Student: Which surface of the target does this binder cover?

Tutor: The target is a thioredoxin family protein from Lactobacillaceae, and the site is a helical face with its neighbouring loops. All structures and binding effects here come from computation, not measurement.

Student: The target sequence is: MSTIDKTLTLINFENNWCAQCYTQRPIINKISHDFNSYLNVRVVNSDVHPEPAKKYNVYSAPSTILLRDGKIVEKITRFIDQSQLTTLIKYYL

The starting 64-residue minibinder is: SSASTFELVKAGLREFARKAKKEGNRELTLKLFFKAIQDIKKIEGLTEEQVREYEEAVKKVLAS

Co-folded model of the target and the binder:
């Protein structure tokens, strides 16, 4: 079962009225599909659920964090393209 | 690849344009789109033609 062995989590943070969140979202979806066996992916709307953003000190959208074994290993507080994000994910697998 | 990123971003811009048209706030929507396009251009090093394709995709949705 690949989900039991997943130690890497990606959290993507969005807000309402965030045009760049719409440009980021398809990339997150593609990454989620491509790394389905290795990566837990969560998308959080901070206007609906502000607690995760506060927990990780995320104050803007779009933002993406990578967690390995529950600890932040990357924090990107801007748009990130598919190639750069793939490189980061592969580094921590 | 960069080509797949360009198409993914264009699809996302269309989706936001559809939402904004449905909500009827055209002027704010255009301002947010052009800002988003300029930010992406800086990060991705887009050509002028690619920027025009993003702009046309948004304008077409808003005009329809």
């Amino acid at each position: 079962m690949s989900t039991i062995d997943k130690t890497l989590t990606l959290i993507n943070f969005e807000n309402n009225w965030c045009a760049q969140c719409y440009t980021q979202r398809p990339i997150i979806n593609k990454i989620s599909h491509d790394f389905n066996s290795y990566l837990n992916v969560r998308v959080v709307n901070s206007d609906v659920h502000p607690e995760p953003a506060k927990k990780y000190n995320v104050y803007s959208a779009p933002s993406t964090i990578l967690l390995r074994d529950g600890k932040i290993v990357e924090k990107i507080t801007r748009f990130i393209d598919q190639s750069q994000l793939t490189t980061l994910i592969k580094y921590y697998l | 690849s960069s080509a797949s990123t360009f198409e993914l971003v264009k699809a996302g811009l269309r989706e936001f344009a559809r939402k904004a048209k449905k909500e009827g706030n055209r002027e704010l929507t255009l301002k947010l789109f052009f800002k988003a396009i300029q930010d992406i251009k800086k990060i991705e090093g887009l050509t002028e033609e690619q920027v025009r394709e993003y702009e046309e995709a948004v304008k077409k949705v808003l005009a329809s």

Each step is compared with the reference, the best design so far. What does S4E do?

Tutor: Predicted affinity rises sharply, making this the reference. The start has no reliable binding pose, and this variant does. The new glutamate in binder helix 1 holds no steady target contact, so contacts don't explain the gain.

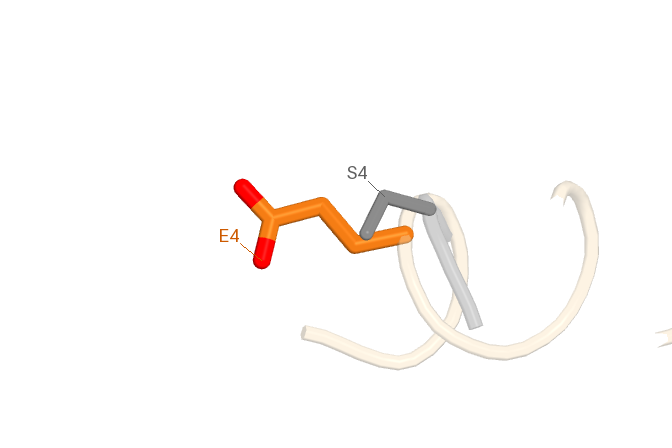
S4E, with the old binder overlaid on the new pose: old side chain gray, new orange, and no target residues (blue in other close-ups) near enough to draw. Only one of the repeated predictions is pictured each time, with dashes for its possible hydrogen bonds; only those that persist from model to model count as bonds in the text.

Student: And A20I, further along that helix?

Tutor: It raises predicted affinity and is kept. Alanine only grazes target W17, whereas isoleucine rests against it, probably covering more of the aromatic ring.

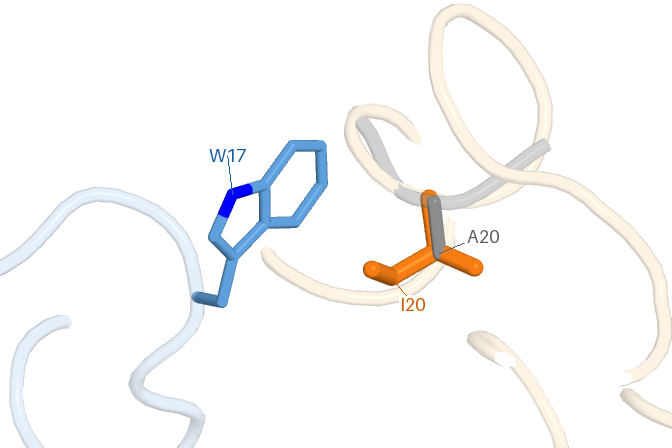
A20I beside target W17.

Student: What about I20A/N25K?

Tutor: Predicted affinity falls steeply, and no dependable pose remains. The pair removes the isoleucine lying against target W17 and changes a binder loop residue with no steady contact. Either could be responsible.

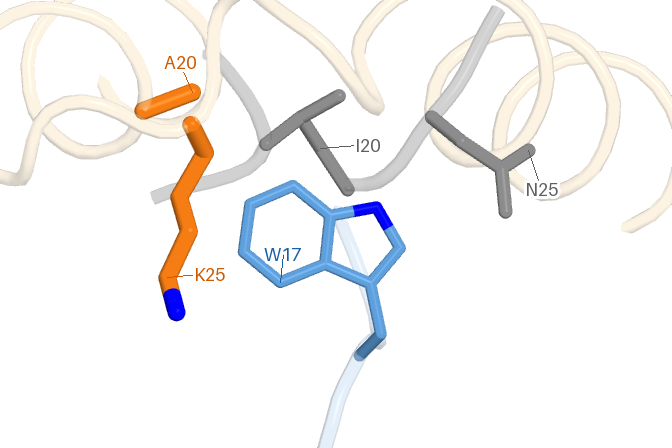
I20A/N25K with target W17.

Student: And I20A/T29G?

Tutor: Again predicted affinity drops far, and the pose is uncertain. Binder T29 has no lasting target contact, but glycine may loosen helix 2, on top of losing the isoleucine.

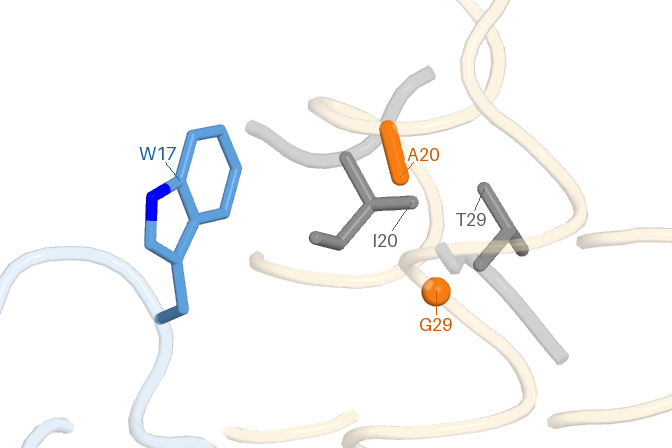
I20A/T29G overlaid on the earlier pose, with target W17.

Student: What does N25K do alone?

Tutor: It lowers predicted affinity greatly. This loop mutation is enough to unsettle the pose, though the original asparagine has no contact that explains why.

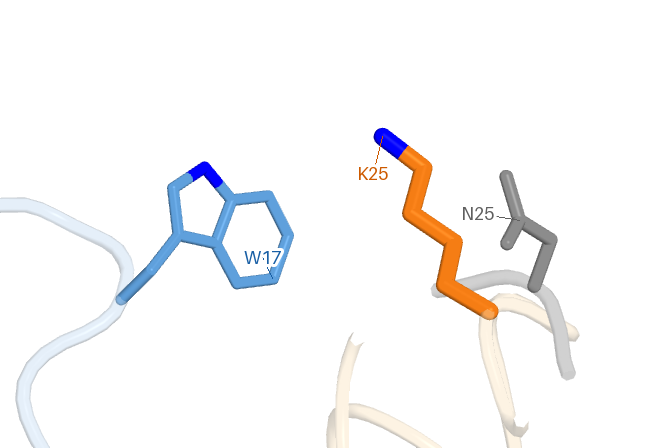
N25K overlaid on the earlier pose, with target W17.

Student: How about F33S/E44M, in helix 2?

Tutor: Predicted affinity rises, and this becomes the reference. Binder position 44 trades a hydrogen bond to target Q84 for packing against target F79, a good partner for nonpolar methionine. Binder S33 brushes target A19, where the phenylalanine has no steady contact.

The pose also shifts. Binder E4 gains a salt bridge to target K30, and binder E4 and T5 hydrogen-bond to target Q82. Binder T5, L8 and F16 lose packing against target F79, I27 and W17, respectively. Neither mutation can be credited alone.

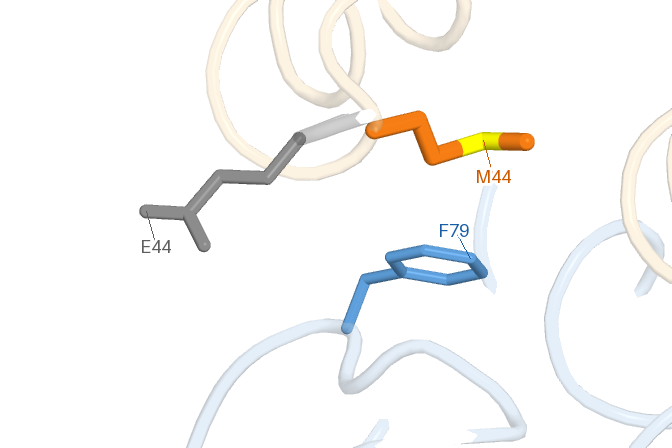
E44M and target F79, with the old binder overlaid on the new pose.

Student: What does N25K do on this reference?

Tutor: Predicted affinity is about level, so the reference stays. Neither side chain engages the target steadily. The same mutation can evidently cost very different amounts in different backgrounds.

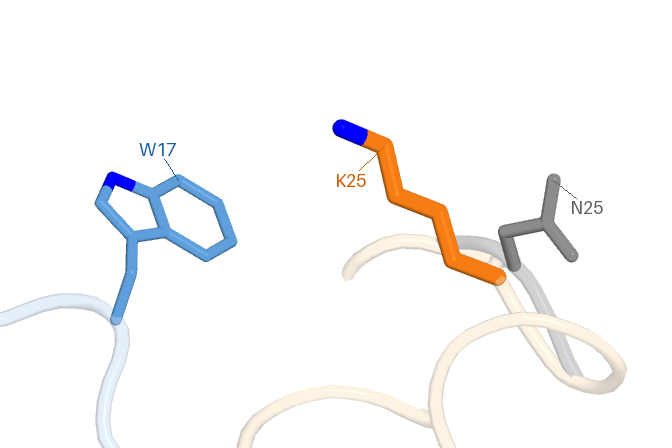
N25K with target W17.

Student: And A3E/A63S?

Tutor: There is little change in predicted affinity, and the pair is not kept. These positions, in binder helices 1 and 3, have no regular target contact before or after.

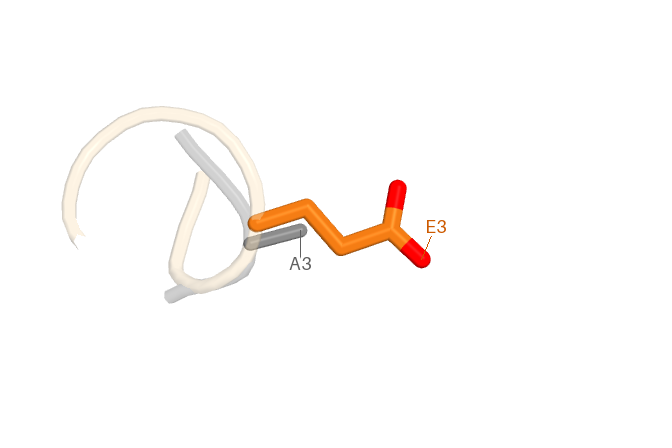
A3E, with no target residue near enough to draw.

Student: What happens with F16I, in helix 1?

Tutor: Predicted affinity plunges. Binder F16 lies against target C18, A19 and Y22, and with isoleucine there is no convincing pose. A shorter, branched side chain probably cannot replace the broad ring.

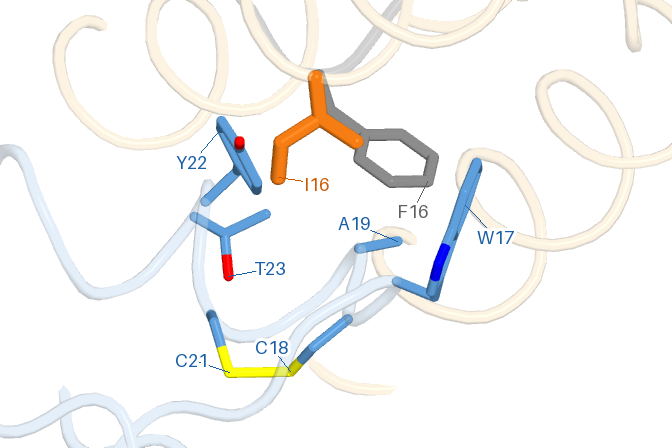
F16I overlaid on the earlier pose, with target residues including C18, A19 and Y22.

Student: And L13F, a turn away?

Tutor: It brings a large fall in predicted affinity. Both side chains touch target T23, but binder V9 loses target F79 and binder A36 loses target A19. The bulkier ring may wedge the surfaces apart.

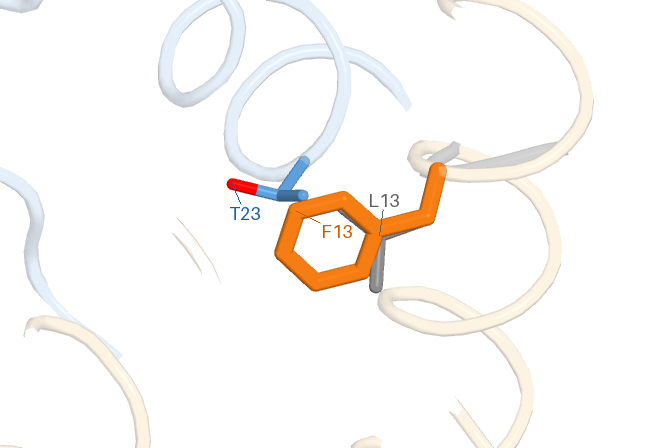
L13F beside target T23.

Student: How does F16M fare?

Tutor: Predicted affinity falls a long way. Methionine keeps target A19 and Y22 but misses C18. Binder I20 and E23 also lose target W17, and binder A36 loses target A19. Being hydrophobic seems insufficient here without the ring's shape.

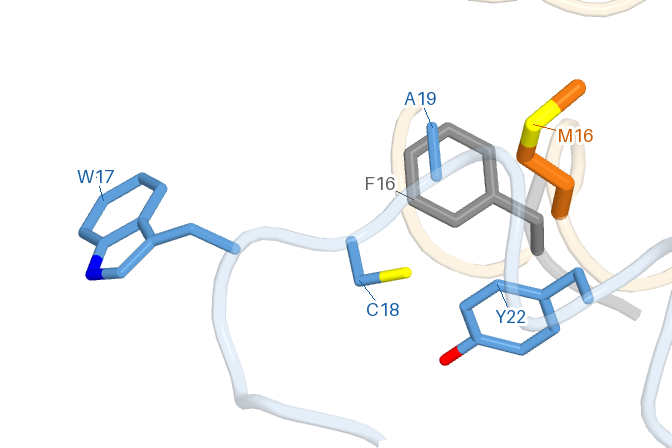
F16M with target W17, C18, A19 and Y22.

Student: What about F16R/I40L?

Tutor: Predicted affinity is much lower, with no reliable pose. Arginine puts charge into the ring's largely nonpolar site, while leucine reshapes a helix 2 contact with target F79. Their effects can't be separated.

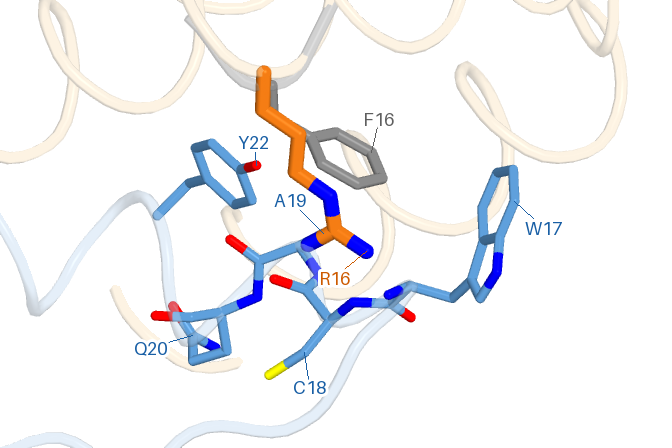
F16R overlaid on the earlier pose, with target W17, C18, A19, Q20 and Y22.

Student: And I43W?

Tutor: This cuts predicted affinity heavily. Binder I43, in helix 2, sits against target F79. Tryptophan leaves the pose unresolved, perhaps because it is too large for that space.

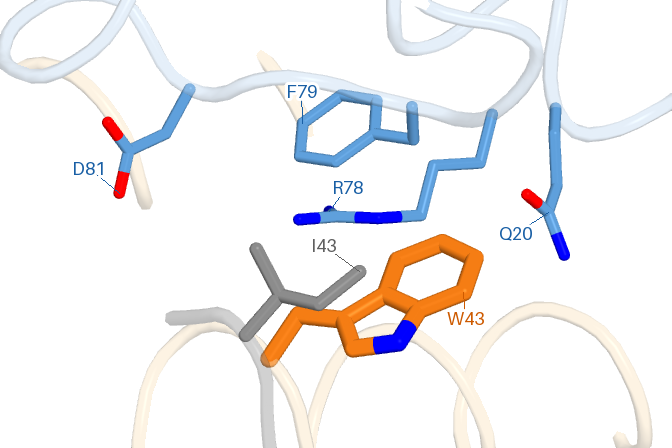
I43W with target Q20, R78, F79 and D81.

Student: What does E4G/K19G do?

Tutor: Predicted affinity drops sharply. Binder E4 gives up its salt bridge to target K30 and hydrogen bond to target Q82, and binder K19 its packing against target Y22. The glycines replace none of this and may also destabilize helix 1.

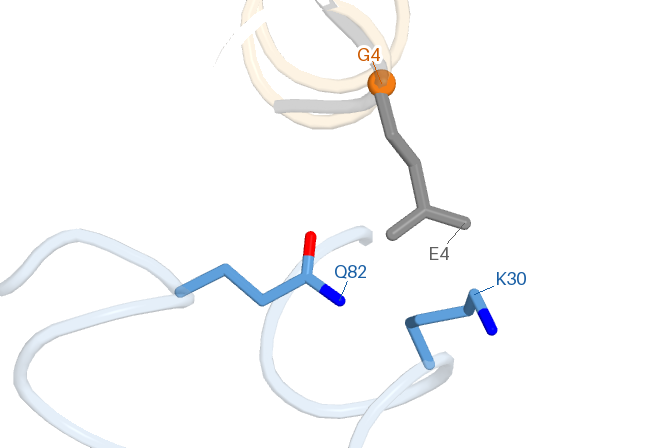
E4G with target K30 and Q82.

Student: And G12M/A36N?

Tutor: The fall in predicted affinity is large, and the binder has no clear placement. Binder G12 skims target Y22 and P26. Binder A36 nestles against target A19 and Q20, with a backbone hydrogen bond to the latter. Either site may lack room for more atoms.

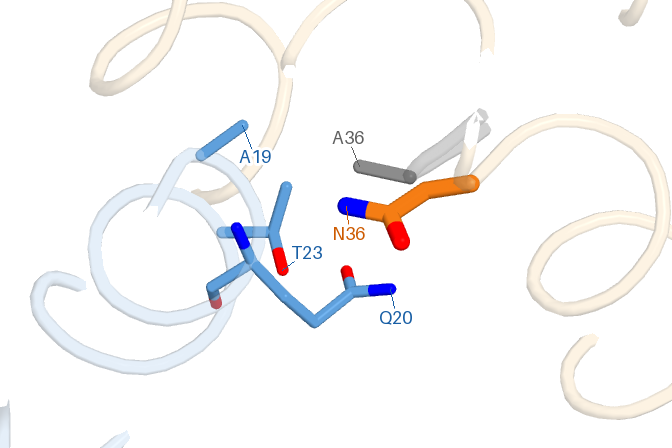
A36N overlaid on the earlier pose, with target A19, Q20 and T23.

Student: How about A36Y by itself?

Tutor: Predicted affinity falls steeply here too. Alanine's close contacts give way to an uncertain pose, suggesting that helix 2 runs too near the target for a large side chain.

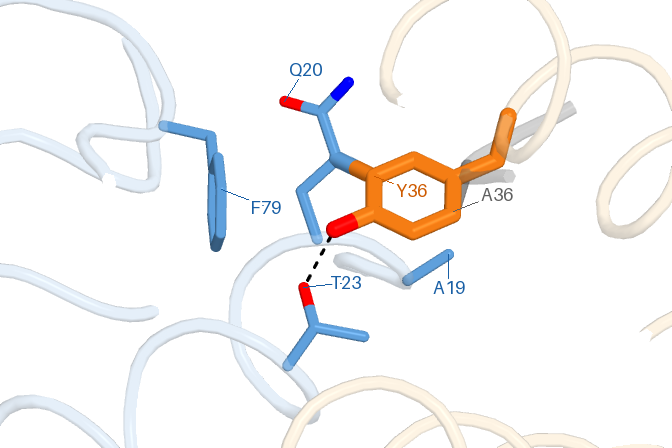
A36Y with target A19, Q20, T23 and F79.

Student: What does I20A/N25K do on the current reference?

Tutor: Predicted affinity rises, and both mutations are kept. Binder position 20 still packs against target W17 as alanine, and binder K25 now joins it. Since N25K alone changes little in this background, the smaller alanine may let lysine's long hydrocarbon stem reach the ring. Without F33S/E44M this pair is strongly unfavorable, so the benefit may depend on the shifted pose.

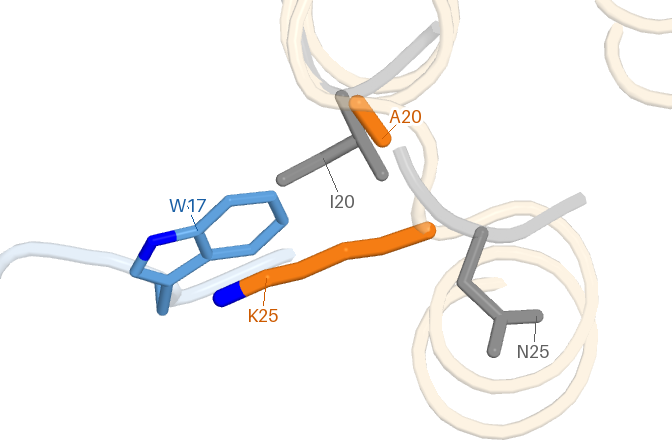
I20A/N25K beside target W17.

Student: And E4R?

Tutor: Predicted affinity falls, so the reference stands. Arginine still touches target K30, but like charges replace the salt bridge, probably repelling each other. The glutamate's hydrogen bond to target Q82 goes, as does binder T5's packing there. New contacts from binder I40 to target Q20 and T23 don't compensate.

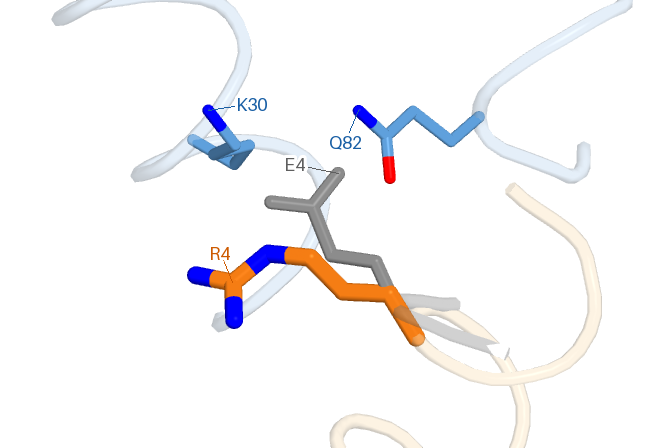
E4R with target K30 and Q82.

Student: Which design is best overall?

Tutor: The one carrying S4E/N25K/F33S/E44M, with a confidently modelled interface and predicted affinity far above the start: SSAETFELVKAGLREFARKAKKEGKRELTLKLSFKAIQDIKKIMGLTEEQVREYEEAVKKVLAS

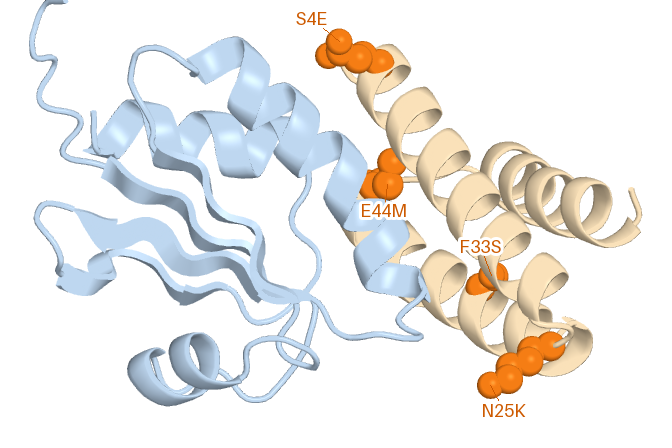
The whole final complex, with the target pale blue, the binder pale orange and side chains that differ from the start as orange spheres.

Student: So what does this target want from a binder?

Tutor: The predictions favor two helices covering its aromatic side chains. Binder F16 is central, touching target W17, C18, A19 and Y22, and neither isoleucine nor methionine substitutes for it. Binder A20, E23 and K25 gather around target W17, while binder E15 and K19 meet target Y22. Target F79 takes the nonpolar side chains of binder V9, I40, I43 and M44, and target T23 is better served by leucine than phenylalanine at binder position 13.

At the polar edge, they favor glutamate at binder position 4, facing target K30 and joining binder T5 in hydrogen-bonding to target Q82. Binder position 36 does best kept small. They disfavor extra bulk at binder positions 13, 36 and 43, positive charge beside target K30, and possibly new glycines in helices. Around target W17, they favor choosing binder positions 20 and 25 together, in light of the rest of the interface.